Mutating a nanobody against a bacterial GNAT-family acetyltransferase

An isoleucine on a helix of the target, a bacterial GNAT-family acetyltransferase, offered a hydrophobic foothold among glutamines and lysines, and two loops of the starting nanobody met over it. All structures and outcomes here were computed rather than measured, with each effect judged by comparing predicted interfaces.

Target sequence: MEIWEKKGDYLDPKRSNEIERAYIAKLEIEMKNGNCIAWVIEDKESVVASGAVTFISLVPNPSDLSSKVAYLHSMYTEKSYRNKKCAQQIIQKAIGLCASQGVKRIMLNASDAGQPVYQKIGFRSAPDTMRLFIAQV

Starting nanobody: QVKLEESGGGLVQAGGSLRLSCAASGRTDDIILLGWFRQTPGKERELVAAILTTDGDTHYADSVKGRFTISRDNAKSTVYLQMNSLKPEDTAVYYCAALRFGPVRYYWGPGTQVTVSS

In silico complex, binder last:
Amino acid sequence: MEIWEKKGDYLDPKRSNEIERAYIAKLEIEMKNGNCIAWVIEDKESVVASGAVTFISLVPNPSDLSSKVAYLHSMYTEKSYRNKKCAQQIIQKAIGLCASQGVKRIMLNASDAGQPVYQKIGFRSAPDTMRLFIAQV
Amino acid sequence: QVKLEESGGGLVQAGGSLRLSCAASGRTDDIILLGWFRQTPGKERELVAAILTTDGDTHYADSVKGRFTISRDNAKSTVYLQMNSLKPEDTAVYYCAALRFGPVRYYWGPGTQVTVSS
Repeated sequence: MEIWEKKGDYLDPKRSNEIERAYIAKLEIEMKNGNCIAWVIEDKESVVASGAVTFISLVPNPSDLSSKVAYLHSMYTEKSYRNKKCAQQIIQKAIGLCASQGVKRIMLNASDAGQPVYQKIGFRSAPDTMRLFIAQV
Repeated sequence: QVKLEESGGGLVQAGGSLRLSCAASGRTDDIILLGWFRQTPGKERELVAAILTTDGDTHYADSVKGRFTISRDNAKSTVYLQMNSLKPEDTAVYYCAALRFGPVRYYWGPGTQVTVSS
């Protein structure tokens, strides 16, 4: 069980506390519902990497009757830490948790910078996935 | 490569107990989950119990909660499944499983039969 726990008090205590409270409140709701699990990596009380999974109920398909999919999101690694396998460590925890709950599919939207990391781990493109943005008139 | 070998299966009366053991060898450093799956004919393997190697947290299928206990020895080379209050519905082939990182895949033992007679 992973919980967001860090604050930015040392940067700007008042501004950081307000931003942190709004961020934490959203995550606390999702974590209380069991729908979202998050991890952070700290170095000397600074968050240098993070990631989260949210569980999504989908219609079963022929290759996965479980109807439960994990969406990996909120992946962040501080620029100076990007060669230190921070994302890999978070993804290891996420995969272990998902597997322990019987989840067979993990999905994400990869940035250009993130794609090599995810591909090395074993993520593959799913080009049959489509998105529609509904614009207001 | 991870090699897994189960033992402890057999025939038992309903209400009885069995303890399964699984010895893991080979490349065990990158294992992120050790656990037990079971399979009845014509169905997919289902997760029964698991230990996450990163923090030691345990997870159970709802159908076995309170009756089964997964544990791991101090050397972390053997994982156990204590099965109490067995029901005929628990009859299955039980597989030890390891989920190894990089690339992510499962390794399986050959399986051990558990038969619970009423």

Residues were numbered sequentially along each chain, not by an antibody scheme. The isoleucine was target I95, contacted by binder I32 in CDR1 and by F101 and V104 in CDR3. CDR2 lay along the same helix at target K93, G96 and S100. From the framework, L47 touched target S100 and E44 formed a salt bridge with target K104.

Design 1. F101V and V104G shrank two CDR3 side chains. Both had rested on target I95, and F101 also on Q88, Q92 and I121. Predicted binding was greatly reduced, so the starting nanobody remained the current lead. No reliable pose emerged, probably because too much hydrophobic surface was removed, though the two mutations were not separated.

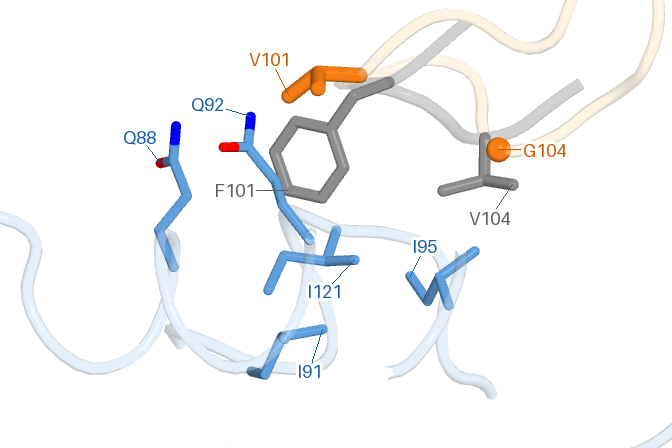
F101V and V104G laid onto the earlier pose, with old side chains in gray, new ones in orange, and target Q88, I91, Q92, I95 and I121 in blue. The close-ups each come from a single predicted structure, whose polar contacts are dashed; the text goes by what most predictions agree on, which may be fewer bonds.

Design 2. R100T replaced a CDR3 arginine that had no consistent contact with the target. The predicted effect was positive, and this design became the current lead. T100 made no lasting contact either, so the contacts did not explain the gain. An influence on loop shape was one possibility.

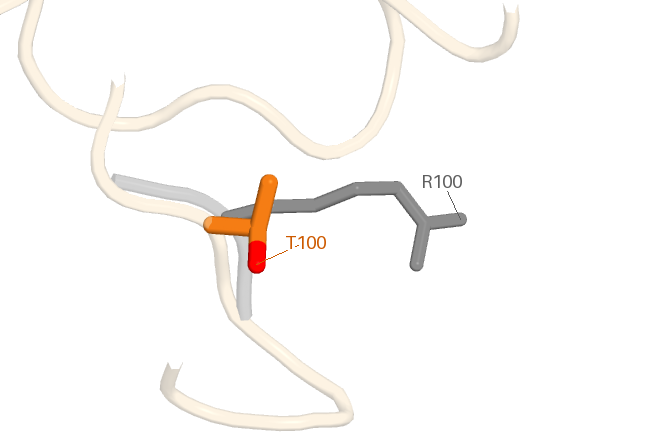
R100T, with no target residue near enough to be drawn.

Design 3. D55Q neutralized a CDR2 aspartate paired with target K93, while L99F enlarged a CDR3 leucine that grazed target I95 and A99. The predicted effect was strongly negative. The nanobody could not be placed with confidence. The lost charge, crowding by the ring, or both could have been responsible.

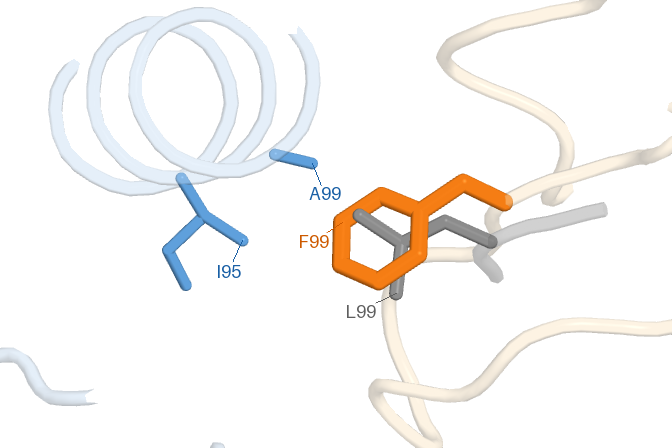
L99F beside target I95 and A99.

Design 4. F101N put a small amide in place of the CDR3 ring that lay against target Q88, I91, Q92, I95 and I121. Predicted binding fell sharply, and the pose became uncertain. As a single mutation, it suggested that this patch between target helices needed a large, mostly nonpolar partner.

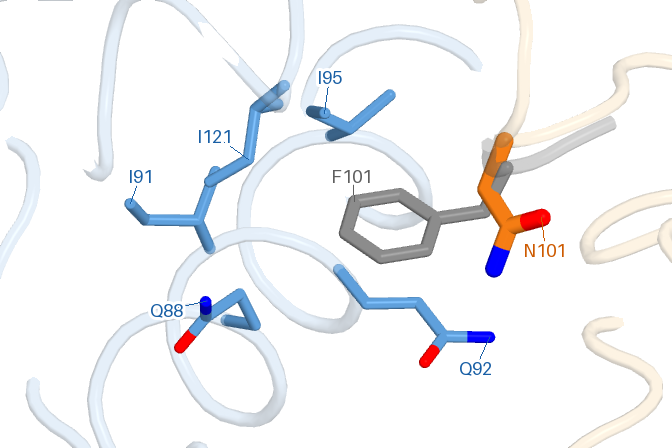
F101N among target Q88, I91, Q92, I95 and I121.

Design 5. I32W and F101W introduced tryptophans into CDR1 and CDR3. I32 had touched target Q92 and I95, next to the patch covered by F101. Predicted binding was essentially unchanged, and neither mutation was kept. In a shifted pose, W32 retained the old contacts, while W101 hydrogen-bonded to target Q88 and stayed on I91, Q92 and I121 but left I95. Among other changes, binder D57 gained a salt bridge to target K93, and binder L33 left target A99 and S100. Gains and losses may have cancelled.

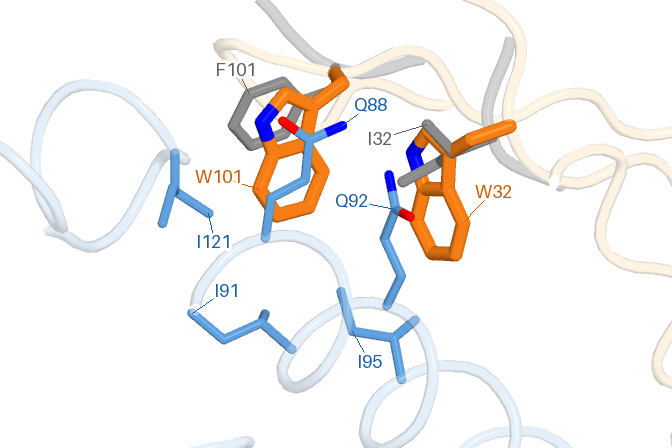
F101W and I32W near target Q88, I91, Q92, I95 and I121, with the old binder laid onto the new pose.

Design 6. H59M exchanged the CDR2 histidine resting on target S100 for methionine. A large reduction in predicted binding followed. M59 still reached S100 and binder L99 settled onto target I95, but binder L33 lost target A99 and S100. Histidine, which had hydrogen-bonded to that serine in the starting model, perhaps suited it better than a flexible nonpolar chain.

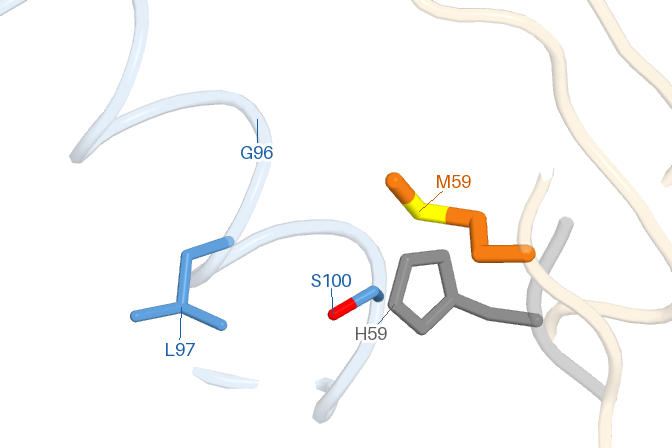
H59M beside target G96, L97 and S100.

Design 7. I31V trimmed a CDR1 residue with no stable target contact, and L99I moved the branch point of the CDR3 leucine that skimmed target I95 and A99. Predicted binding improved, and both mutations joined T100 in the current lead. I99 packed against target I95. Binder L52 moved from target G96 to K93, D57 formed a salt bridge with that lysine, and H59 reached target G96, while L33 loosened from target A99 and S100. A better fit of I99 was plausible, but neither mutation was tested alone.

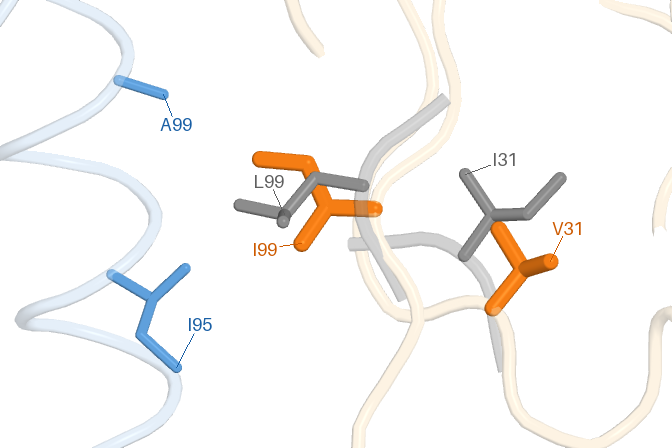
L99I and I31V, with target I95 and A99.

Design 8. T54D placed a charge on a CDR2 position in light contact with target Q92. The predicted effect was large and negative. D54 brushed Q92 just as lightly, so the contacts offered no explanation. Partly shielding a carboxylate from water without a partner may have been costly.

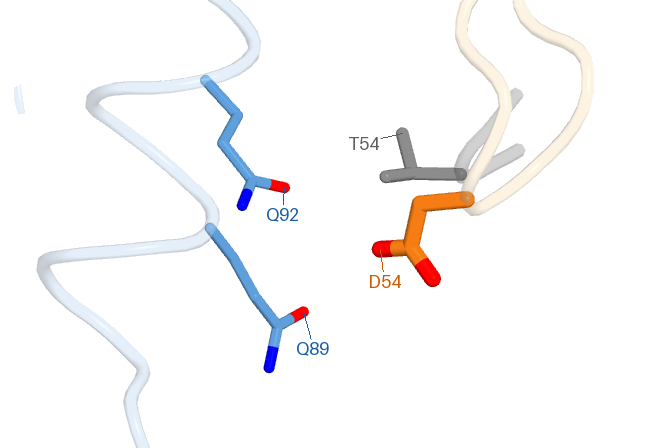
T54D near target Q89 and Q92.

Design 9. L33D in CDR1 and Y106N in CDR3 substituted small polar side chains at the interface edge. Both old residues had grazed target A99, and L33 also G96. Predicted binding dropped steeply, with no dependable pose. Alanine and glycine have no side-chain partners for polar groups, which may have counted against either mutation.

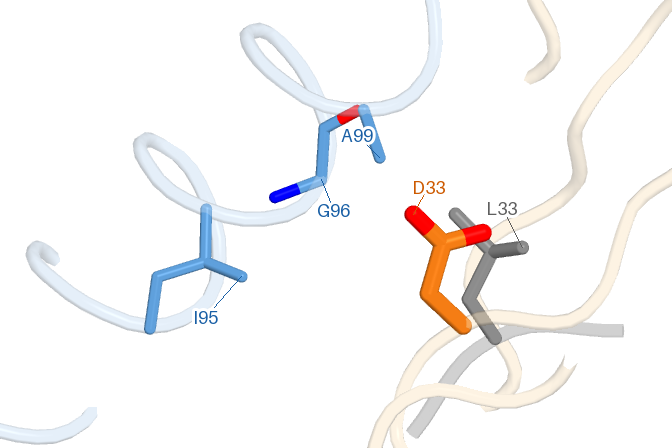
L33D facing target I95, G96 and A99.

Design 10. L33R gave a positive charge to the same CDR1 position, where leucine lightly met target G96 and A99. The predicted effect was strongly negative, and no convincing complex formed. Together with design 9, this suggested that charge of either sign was poorly suited to this stretch of helix.

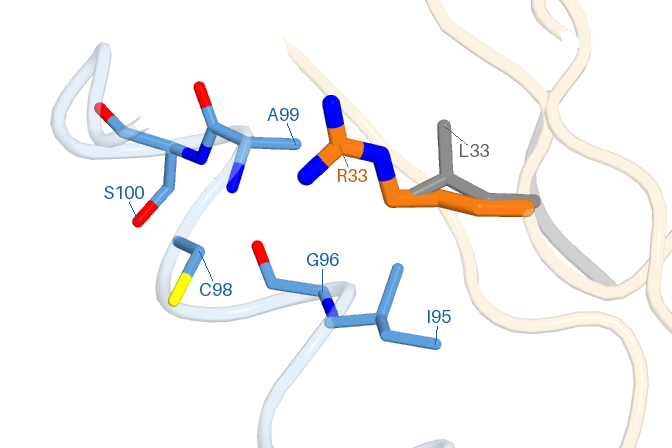
L33R laid onto the earlier pose, near target I95, G96, C98, A99 and S100.

Design 11. T54D was combined with F101Y, which added a hydroxyl to the ring lying on target Q88, Q92, I95 and I121. T54 had only skimmed target Q92. Predicted binding was much reduced. Y101 lost I95 but kept the other contacts, and D54 brushed target Q89 and Q92. Because T54D alone had caused a large predicted loss, the tyrosine could not be judged.

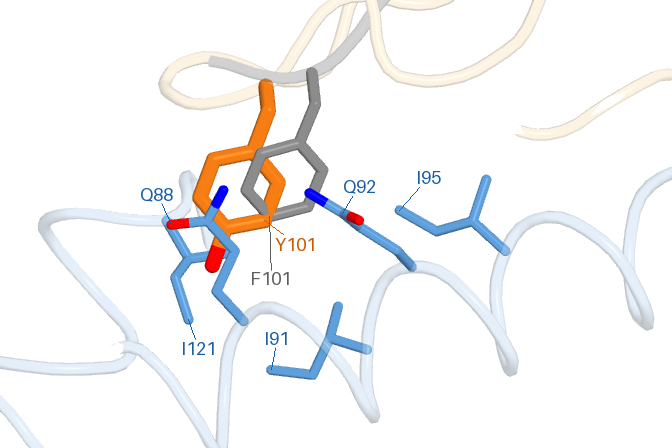
F101Y among target Q88, I91, Q92, I95 and I121.

Design 12. D57I swapped a CDR2 aspartate, salt-bridged to target K93, for a hydrophobic residue. The result was a heavy loss of predicted binding. I57 found no regular partner on the target, pointing to the charge pair as the likely value of this position.

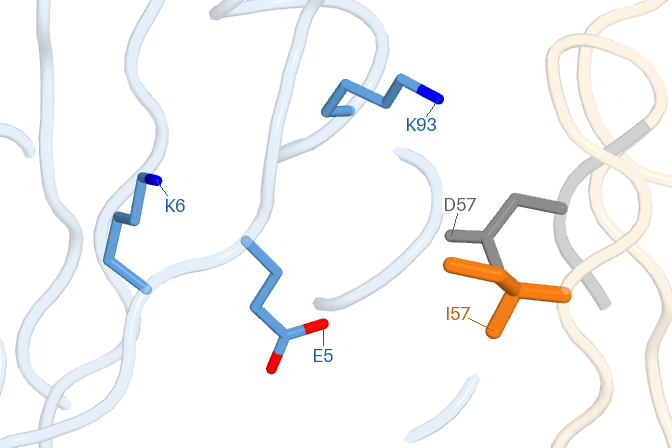
D57I near target E5, K6 and K93.

Design 13. D57S removed the same carboxylate from target K93, and Y106F took the hydroxyl off a CDR3 tyrosine at the fringe of target A99. Predicted binding fell far below that of the current lead, and the pose was unresolved. Loss of the salt bridge could have sufficed, as in design 12, leaving the role of Y106F unknown.

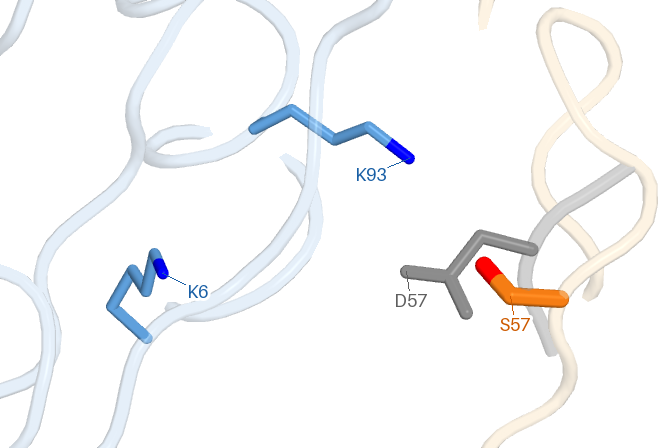
D57S near target K6 and K93.

Design 14. V104L lengthened the CDR3 valine that sat against target I95. The predicted effect was severely negative. No trustworthy pose remained to inspect, but the space seemed to favor a compact, beta-branched side chain, since hydrophobicity alone was not enough.

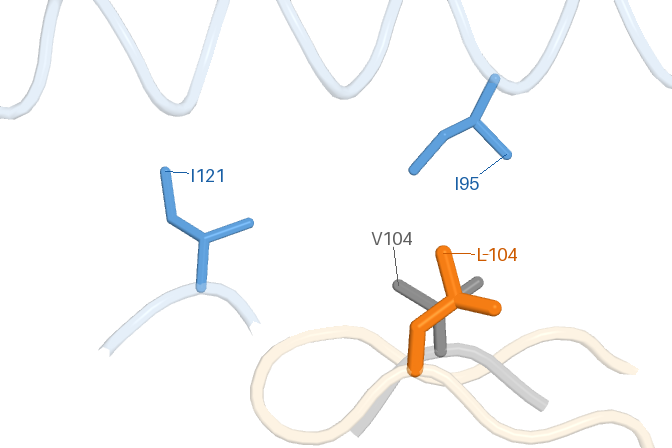
V104L beside target I95 and I121.

Design 15. L52F enlarged the CDR2 leucine lying on target K93, and I99L restored leucine at a CDR3 position touching target I95. Predicted binding was greatly reduced. F52 contacted target G96 instead of K93, and L99 kept target I95 while binder I32 lost it. The ring or the reversion may have disturbed how the loops sat on the helix.

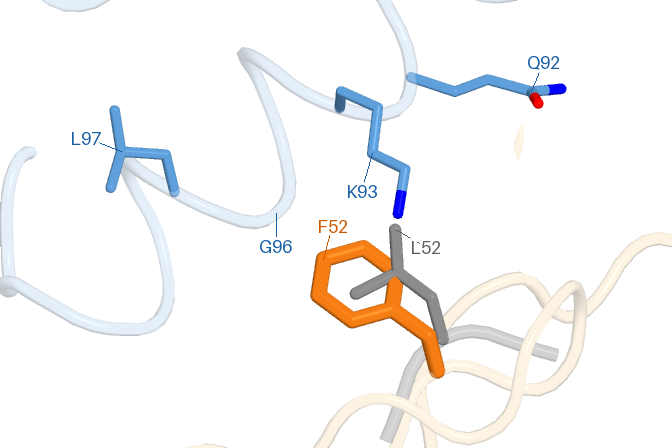
L52F near target Q92, K93, G96 and L97.

Design 16. L52K put lysine where the CDR2 leucine leaned on target K93. Predicted binding declined sharply, without a well-defined pose. Leucine can pack along the hydrocarbon stem of a lysine, whereas a second positive charge probably repelled it.

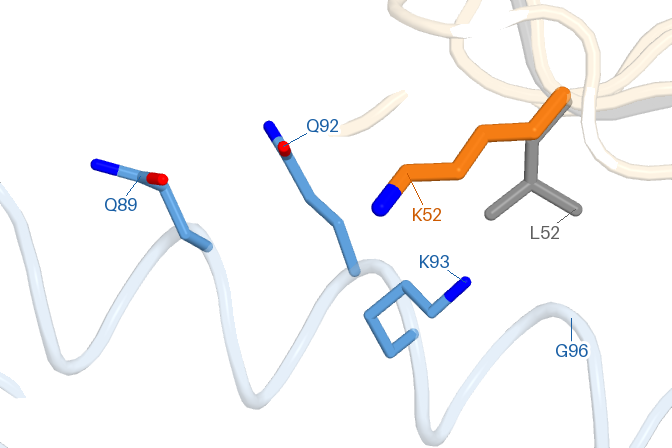
L52K laid onto the earlier pose, near target Q89, Q92, K93 and G96.

Design 17. L33I reshaped the CDR1 residue grazing target G96 and A99, and F101L replaced the CDR3 ring on target Q88, Q92, I95 and I121. The predicted effect was strongly negative, and the nanobody had no reliable placement. This fitted a need for an aromatic ring at binder position 101, although L33I could also have contributed.

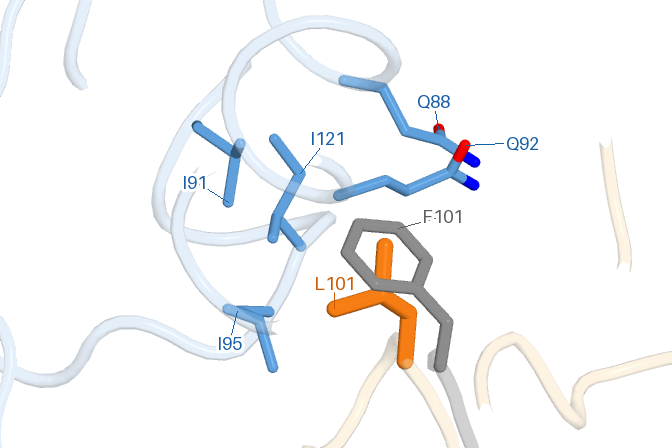
F101L among target Q88, I91, Q92, I95 and I121.

Design 18. D57E lengthened the CDR2 acid paired with target K93, and G102L added a side chain at a CDR3 glycine with no persistent target contact. Predicted binding improved, making this the current lead. E57 kept the salt bridge, and L102 packed against target K120 and I121. Binder F101 regained target I91, and V104 formed a backbone-to-backbone hydrogen bond with target I121. The wider CDR3 footprint was a likely reason, though the two mutations were not tested separately.

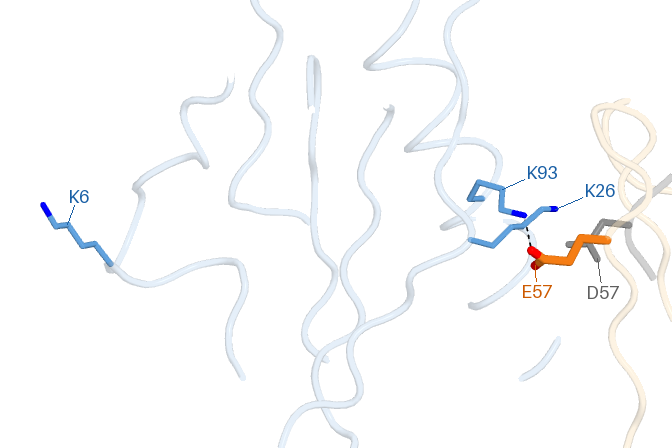
D57E near target K6, K26 and K93.

Design 18 was the best overall, carrying I31V, D57E, L99I, R100T and G102L. Its interface was modelled with confidence, and its predicted binding was greatly improved over the start.

Final nanobody: QVKLEESGGGLVQAGGSLRLSCAASGRTDDVILLGWFRQTPGKERELVAAILTTDGETHYADSVKGRFTISRDNAKSTVYLQMNSLKPEDTAVYYCAAITFLPVRYYWGPGTQVTVSS

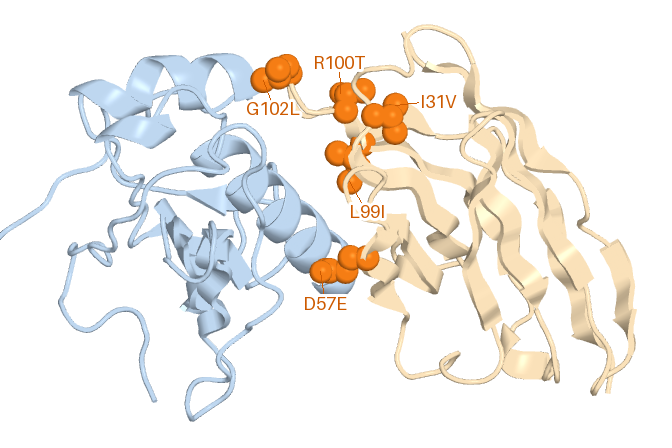
The whole final complex, with the target in pale blue, the binder in pale orange and side chains that differ from the start as orange spheres.

The predictions favored a closely fitted hydrophobic cluster over target I95 and I121. Binder I32, I99 and a compact V104 surrounded I95, and L102 extended the cover to target K120 and I121. Binder position 101 did best with a large aromatic side chain: phenylalanine served, and tryptophan was tolerated alongside I32W. Around target K93, the preferred arrangement was leucine at binder position 52 and acids at 55 and 57. Binder H59 and L47 on target S100, and the salt bridge from E44 to target K104, completed the interface, although the framework positions were never varied.

The predictions disfavored small side chains at binder position 101, leucine at 104, methionine at 59, lysine at 52, aspartate at 54, charge at 33 and loss of the acid at 57. Designs with phenylalanine at 52 or 99 also fared poorly, though each carried a second mutation.